The binder covers a surface with two parts: a helical stretch rich in aromatic and aliphatic side chains, and neighbouring strands where hydrophobic residues sit among charged ones. The target is an SHSP domain-containing protein from Bacillaceae, and the binder is an 84-residue minibinder that meets it mainly through its second helix (helix 2). All structures and binding changes here are computed, not measured.

Target sequence: MNGKDENAPFDSKLIENWFEQFFLDPLTTYLDETVFRIDLFETENEFIVEALLPSCQKENIHVAVNGQELSIKVKDHKKNHPHSHNYKIRTVTFPMSIDELKIDTRFEHDILEIKLYKKDK

Starting binder: RPPFPVRGELYDDPEEAAAPPFPALRVERVPGSVLFILRVRVEGDLFYRLQAEVPADPEREALARRFFESAAERFERFLRYLRR

Modelled complex:
């Protein structure tokens, strides 16, 4: 039902939910500062996760999906620790299983973009 | 939790849509407090306003400024996705 017009596509609940559930969450702020920054966005058709990974090589970035969780692991590739288990990880938990969703990843300009496409209905 | 109460609301303002660049962060001093008001243009005449009143204290003001500047950047990225 497109009541008003085609130039008002935003569901205000998406903006309010993002504000309340993600951006104001103090754990998100803490982890952004101590591990690496991520952002979670939701549109009608997509979930989008962005990770800010400065000075990172694509080969050291690993994205995995398991059930409701998306994880981003970034290896510390400093040459002084070639056998180290040093890496940083962030995990995003979704309200549903994401195992079957189409996922598209892109790493450009120090930003890892992960799109998960919602199923119709 | 943010160290100060933050409020946000979506609103229409055709007059504001003609104004200079968004996001626009306004910082106003009042007795005992500092008001932070961030306005982000969502689309056309539709805006989102995020605001807080924090005690006049250099440490809290600096924290609030960092918070609002980060919010502006993140809202713009969110809006870019919503505009598709």
């Amino acid at each position: 039902m497109n009541g008003k017009d085609e130039n008002a596509p935003f569901d205000s609940k998406l903006i309010e939910n993002w504000f309340e559930q993600f951006f104001l969450d103090p754990l998100t702020t803490y982890l952004d500062e101590t591990v690496f920054r991520i952002d979670l966005f939701e549109t009608e058709n997509e979930f989008i996760v962005e990770a800010l990974l400065p000075s990172c090589q694509k080969e050291n970035i690993h994205v995995a999906v398991n059930g409701q969780e998306l994880s981003i692991k970034v290896k510390d590739h400093k040459k002084n620790h070639p056998h180290s288990h040093n890496y940083k990880i962030r995990t995003v938990t979704f309200p549903m299983s994401i195992d079957e969703l189409k996922i598209d990843t892109r790493f450009e300009h120090d930003i890892l973009e992960i799109k998960l496409y919602k199923k119709d209905k | 939790r943010p160290p100060f109460p933050v409020r946000g609301e979506l609103y229409d303002d055709p007059e504001e849509a003609a104004a200079p660049p968004f996001p626009a962060l306004r910082v106003e001093r009042v007795p005992g407090s500092v008001l932070f008001i961030l306005r982000v243009r969502v689309e056309g005449d539709l805006f989102y306003r995020l605001q807080a009143e924090v005690p006049a204290d250099p440490e809290r003001e600096a924290l609030a400024r960092r918070f609002f500047e980060s919010a502006a950047e993140r809202f713009e990225r969110f809006l870019r996705y919503l505009r598709r």

Each step makes substitutions in the template, meaning the best binder so far.

## Step 1: R1H/R74F/Y81H

The model's output for R1H/R74F/Y81H is greatly impaired binding. Binder loop residue Arg1 only grazes the target. On helix 2, however, Arg74 forms salt bridges with target Asp32 and Asp39, and Tyr81 hydrogen-bonds to target Glu50 and Glu113. The variant has no reliable pose, but phenylalanine cannot form salt bridges and histidine has less reach than tyrosine, so either could contribute.

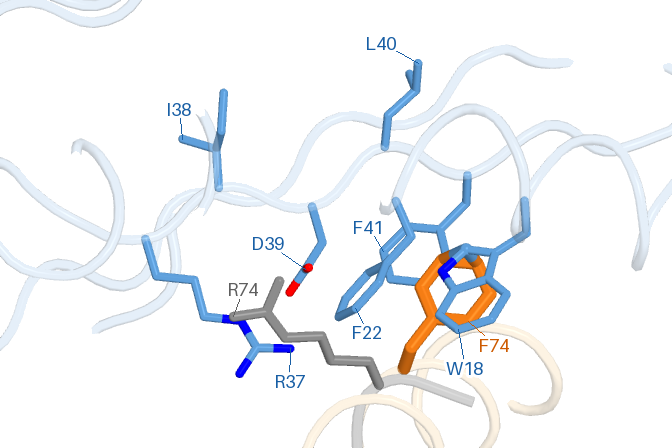
R74F, with the old side chain gray, the new one orange, and target residues including Trp18, Arg37 and Asp39 blue. Here and below, any dashes link polar atoms that lie close in one sampled model; the text goes by what most predictions agree on, which may be fewer bonds.

## Step 2: E73N

With E73N, binding drops, per the model. Glu73 on binder helix 2 pairs with target Arg37. The variant cannot be placed with confidence, but the likely cost is that salt bridge, which a neutral amide cannot replace.

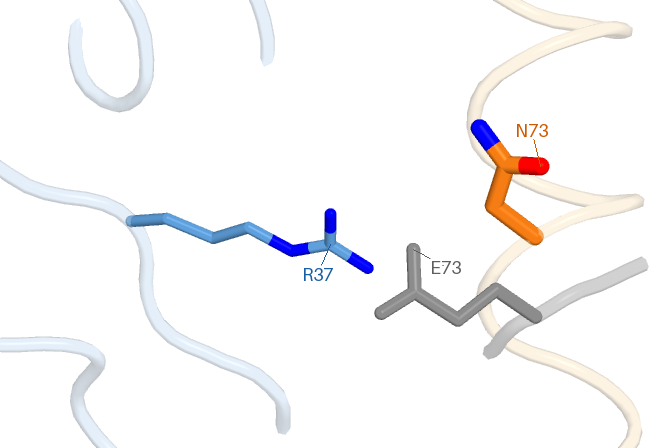
E73N beside target Arg37.

## Step 3: R66N/F67E/F75Y

Predicted affinity for R66N/F67E/F75Y declines steeply from the template, leaving no dependable pose. In the template's helix 2, Arg66 pairs with target Glu33, Phe67 rests against target Phe23, and Phe75 meets target Ile15 and Trp18. The substitutions remove a positive charge and bring polar groups to hydrophobic contacts, and their effects cannot be separated.

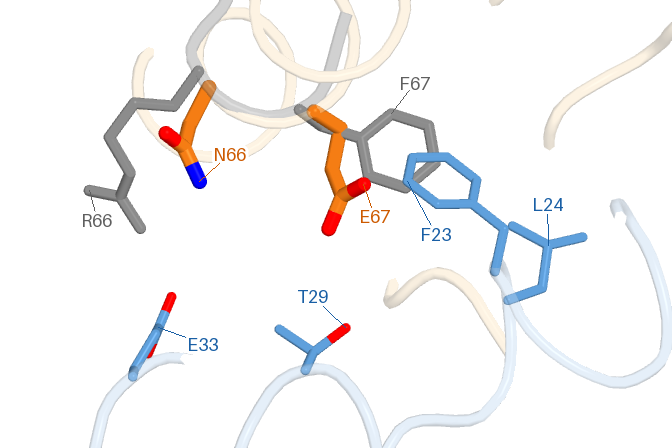
F67E and R66N, laid onto the earlier design's pose, with target Phe23, Leu24, Thr29 and Glu33.

## Step 4: L50F/F75Y/Y81E

The model returns much weaker binding for L50F/F75Y/Y81E. Binder Leu50, on strand 4, touches target Phe19, while binder Tyr81 lies against target Phe41, Ile48, Glu50 and Glu113. The new arrangement is uncertain, but glutamate at 81 would trade a ring for a negative charge beside two acids. Extra bulk at 50 or the hydroxyl at 75 may also hurt.

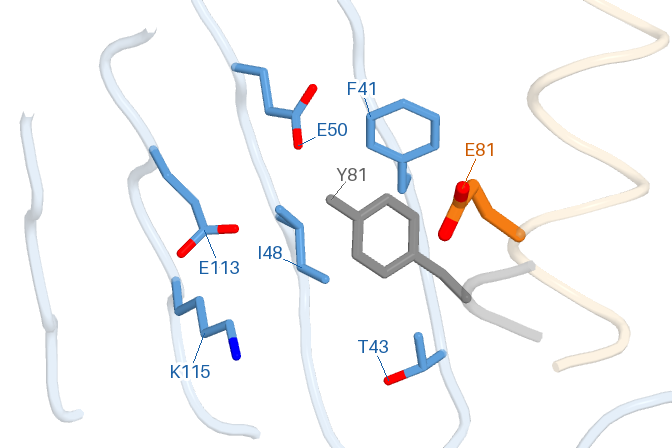
Y81E among target Phe41, Ile48, Glu50 and Glu113.

## Step 5: L10W

With L10W, modelled binding rises. Leu10, on binder strand 1, contacts only target Ser12. Tryptophan keeps that contact, reaches target Ile15 and Glu16, and hydrogen-bonds to Glu16. The indole seems to suit this spot by offering both a broad hydrophobic face and an NH donor. This variant becomes the template.

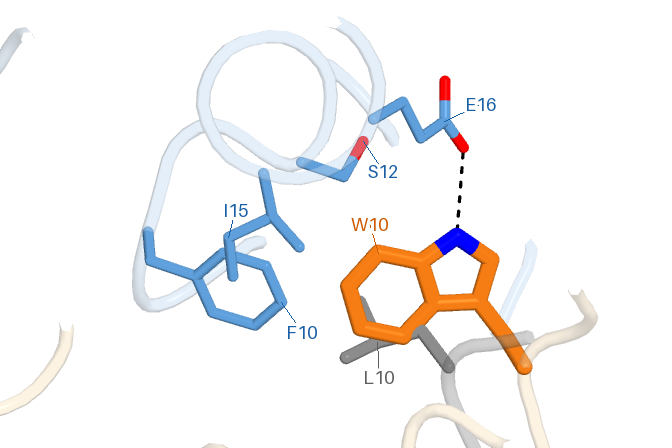
L10W with target Phe10, Ser12, Ile15 and Glu16.

## Step 6: D12R/F78A

Computed affinity for D12R/F78A falls far below the template's, with no trustworthy pose. Binder Asp12, on strand 1, has no stable target contact, whereas Phe78 on helix 2 nestles among target Leu14, Ile15, Trp18, Phe41 and Glu42. Alanine would leave that space mostly empty, making it the likelier cause, though it is not tested alone.

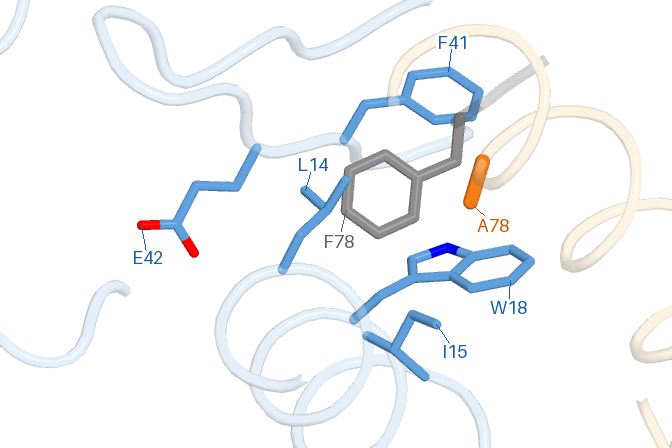
F78A with target Leu14, Ile15, Trp18 and Phe41.

## Step 7: R77N/F78M/Y81H

For R77N/F78M/Y81H, the model reports severely impaired binding and no clear placement. Binder Arg77 normally touches target Phe41 and forms a salt bridge with target Glu50. Its helix 2 neighbours Phe78 and Tyr81 also touch Phe41, so replacing all three probably loosens the packing around that ring while removing a charge pair.

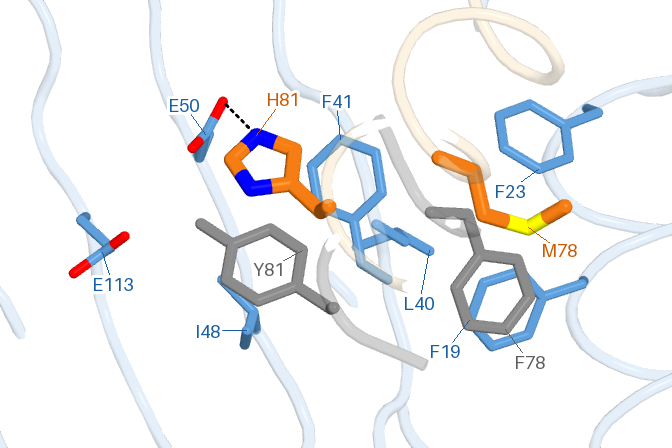
Y81H and F78M with target residues including Phe41, Ile48, Glu50 and Glu113.

## Step 8: R74W

With R74W alone, binding drops sharply in the model. Binder Arg74 lies along target Trp18 and Phe22 while pairing with target Asp32 and Asp39. No convincing pose emerges for tryptophan, which could offer aromatic contact but no charge. The site appears to prefer a slender cation, even with target Arg37 nearby.

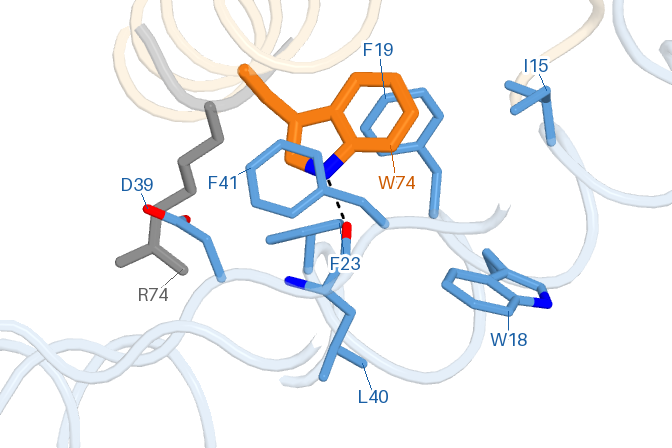
R74W with target residues including Trp18, Asp39 and Phe41.

## Step 9: W10L/F78L

Predicted affinity for W10L/F78L shows a large decline from the template, and the pose is unresolved. Reverting binder position 10 gives up the indole that helps in step 5. Leucine at 78 stays hydrophobic but may fill the space between target Trp18 and Phe41 less well than a ring. Its share of the loss is not isolated.

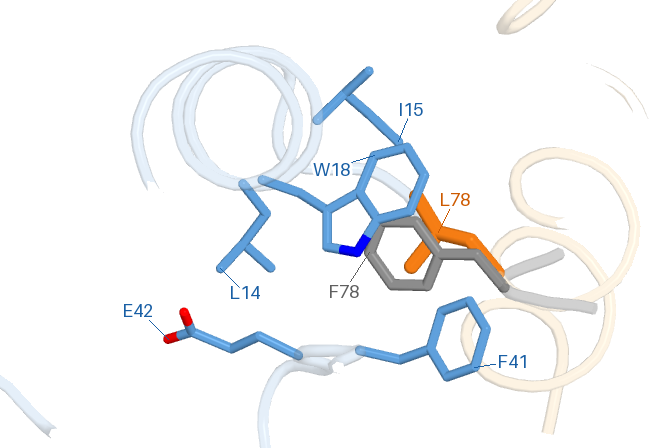
F78L with target Leu14, Ile15, Trp18 and Phe41.

## Step 10: D12V/S33G

The model gives improved binding for D12V/S33G. Binder positions 12 and 33, on strands 1 and 3, make no persistent target contact before or after, so the contacts do not explain the gain. Both substitutions join the template.

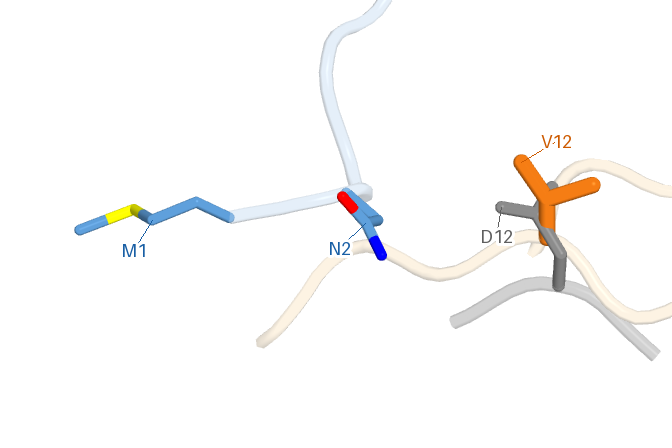
D12V with target Met1 and Asn2.

## Step 11: P31E/F67Q/S70D

With P31E/F67Q/S70D, binding rises, per the model. On binder helix 2, Gln67 keeps the contact phenylalanine makes with target Phe23, and Asp70 settles against target Phe22, which serine only brushes. Loop position 31 has no lasting target contact either way.

Elsewhere, binder Val40 gains target Phe19, while binder Phe4 and Phe78 lose target Phe23 and Glu42, respectively. The fuller contact at 70 may help, but no single substitution can take the credit. All three are carried forward.

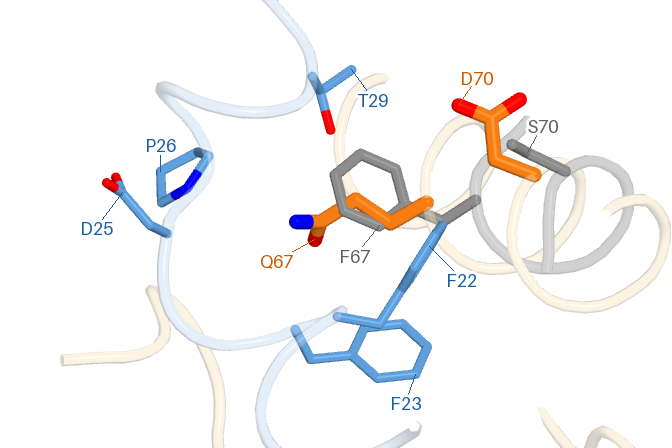
F67Q and S70D with target residues including Phe22 and Phe23.

## Step 12: E43V

Expected affinity for E43V is far below the template's. Glu43, on binder strand 3, touches target Pro9 and has no salt bridge to the target. The valine variant cannot be positioned reliably, and that modest contact does not explain so large a loss.

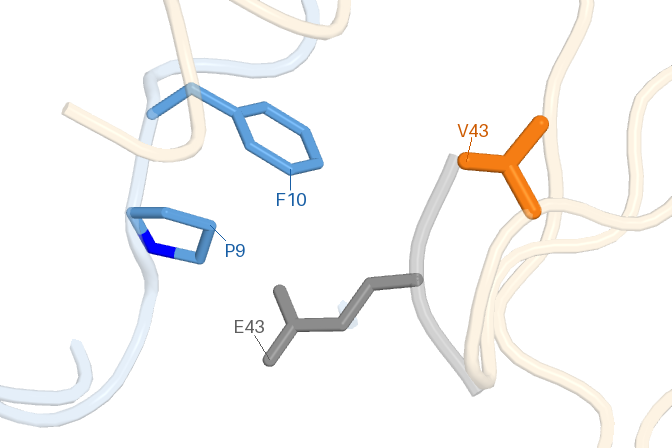
E43V, laid onto the earlier design's pose, with target Pro9 and Phe10.

## Step 13: E43G/L50I/A56G

The model's output for E43G/L50I/A56G is essentially unaltered binding, so the template stays. Binder Gly43 loses target Pro9, Ile50 keeps target Phe19 and adds Phe23, and loop position 56 still makes no regular contact. Binder Leu63 and Arg66 gain target Thr29, while binder Ala71 loses Phe23.

Gains may offset losses here. Glutamate at 43 is dispensable in this combination, so step 12 may reflect a problem with valine itself.

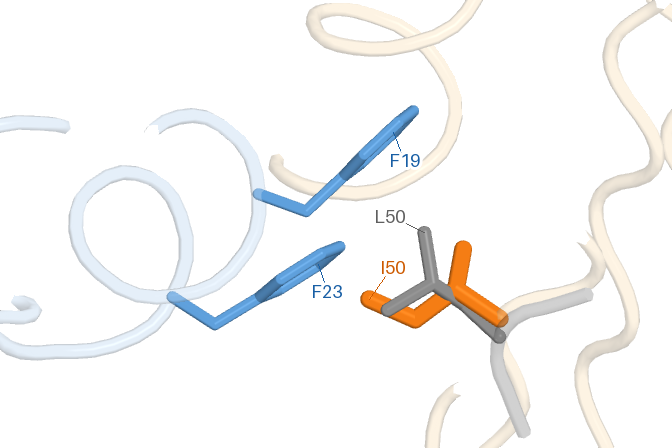
L50I with target Phe19 and Phe23.

## Step 14: R74Q/Y81E

With R74Q/Y81E, modelled binding plunges and the pose becomes uncertain. In this template, binder Arg74 hydrogen-bonds to the backbone of target Ile38 as well as making its salt bridges. Glutamine can donate hydrogen bonds but lacks the charge, and Glu81 would again face target Glu50 and Glu113. Both plausibly mismatch this acidic surface.

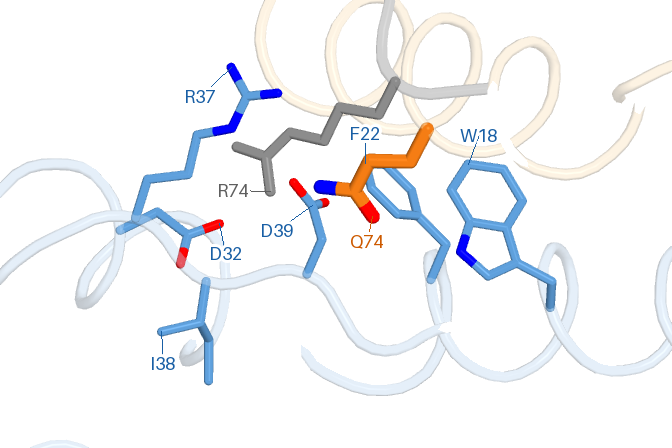
R74Q, laid onto the earlier design's pose, with target residues including Asp32, Ile38 and Asp39.

## Step 15: P2E/Q67D/F68A

Predicted affinity for P2E/Q67D/F68A shows no real departure from the template, which is retained. Binder loop position 2 lets go of target Leu24. Asp67 trades target Phe23 for Leu24 and Thr29, hydrogen-bonding to the Leu24 backbone, while its helix neighbour Ala68 still touches Phe23.

Binder Leu38 and Leu50 also gain Phe23, but binder Asp70, Ala71 and Arg74 lose target Phe22. This region seems able to rearrange at little net cost.

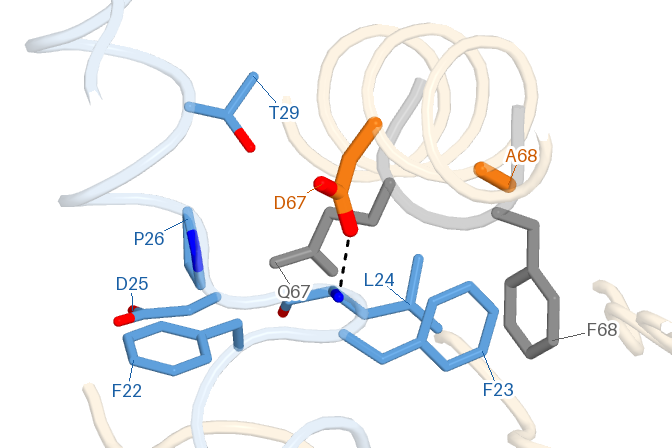
Q67D and F68A with target residues including Phe22, Phe23, Leu24 and Thr29.

## Step 16: L50R/Q67A

The model finds heavily impaired binding for L50R/Q67A, with no credible pose. Binder Leu50 contacts target Phe19, and binder Gln67 contacts target Phe23. Since position 67 accepts different side chains in steps 11 and 15, a charge at the hydrophobic position 50 is the stronger suspect, although alanine may contribute.

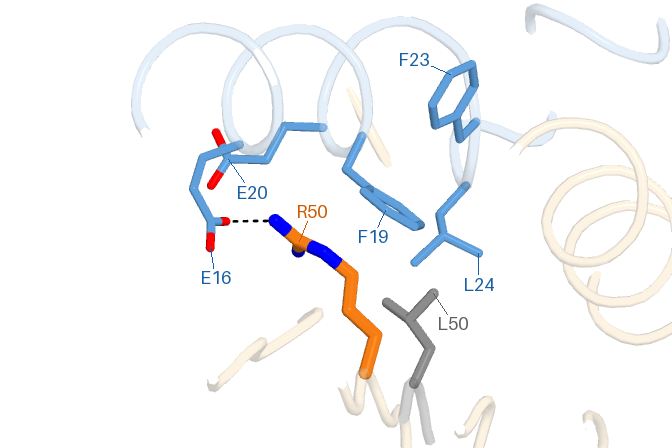
L50R with target residues including Glu16, Phe19 and Phe23.

## What this target wants

The best design is the template from step 11, carrying L10W/D12V/P31E/S33G/F67Q/S70D. It is predicted to bind far better than the start, with a confidently modelled interface.

Final binder: RPPFPVRGEWYVDPEEAAAPPFPALRVERVEGGVLFILRVRVEGDLFYRLQAEVPADPEREALARRQFEDAAERFERFLRYLRR

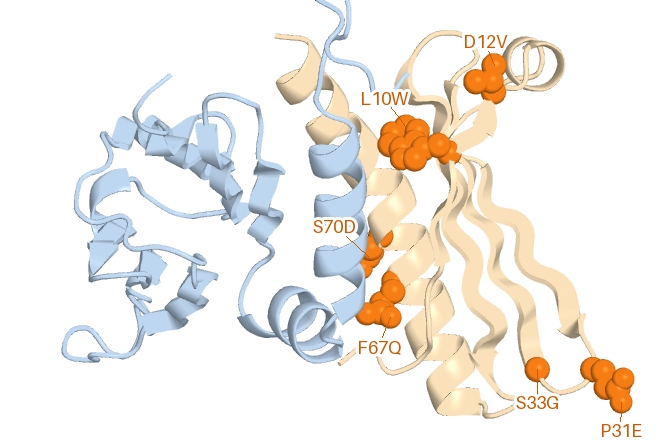
The whole final complex, with the target pale blue, the binder pale orange, and side chains that differ from the start as orange spheres.

The predictions favor a binder helix that combines aromatic packing with matched charges. Binder Phe75 and Phe78 cover target Ile15 and Trp18, while Tyr81 offers a ring to target Phe41 and a hydroxyl to target Glu50 and Glu113. The case for these aromatics rests on contacts and combined substitutions. Single substitutions support arginine at 74, facing target Asp32 and Asp39, and glutamate at 73, facing target Arg37. Binder Arg66 and Arg77 add further salt bridges.

On the binder's strands, the model favors tryptophan at 10, reaching target Ile15 and Glu16, and appears to prefer an aliphatic residue at 50, against target Phe19. Helix positions 67 and 68 look more adaptable.

The predictions argue against valine at 43 and against removing the charge at 73 or 74. Less directly, they also disfavor shrinking Phe78, putting an acid or histidine at 81, and placing arginine at 50.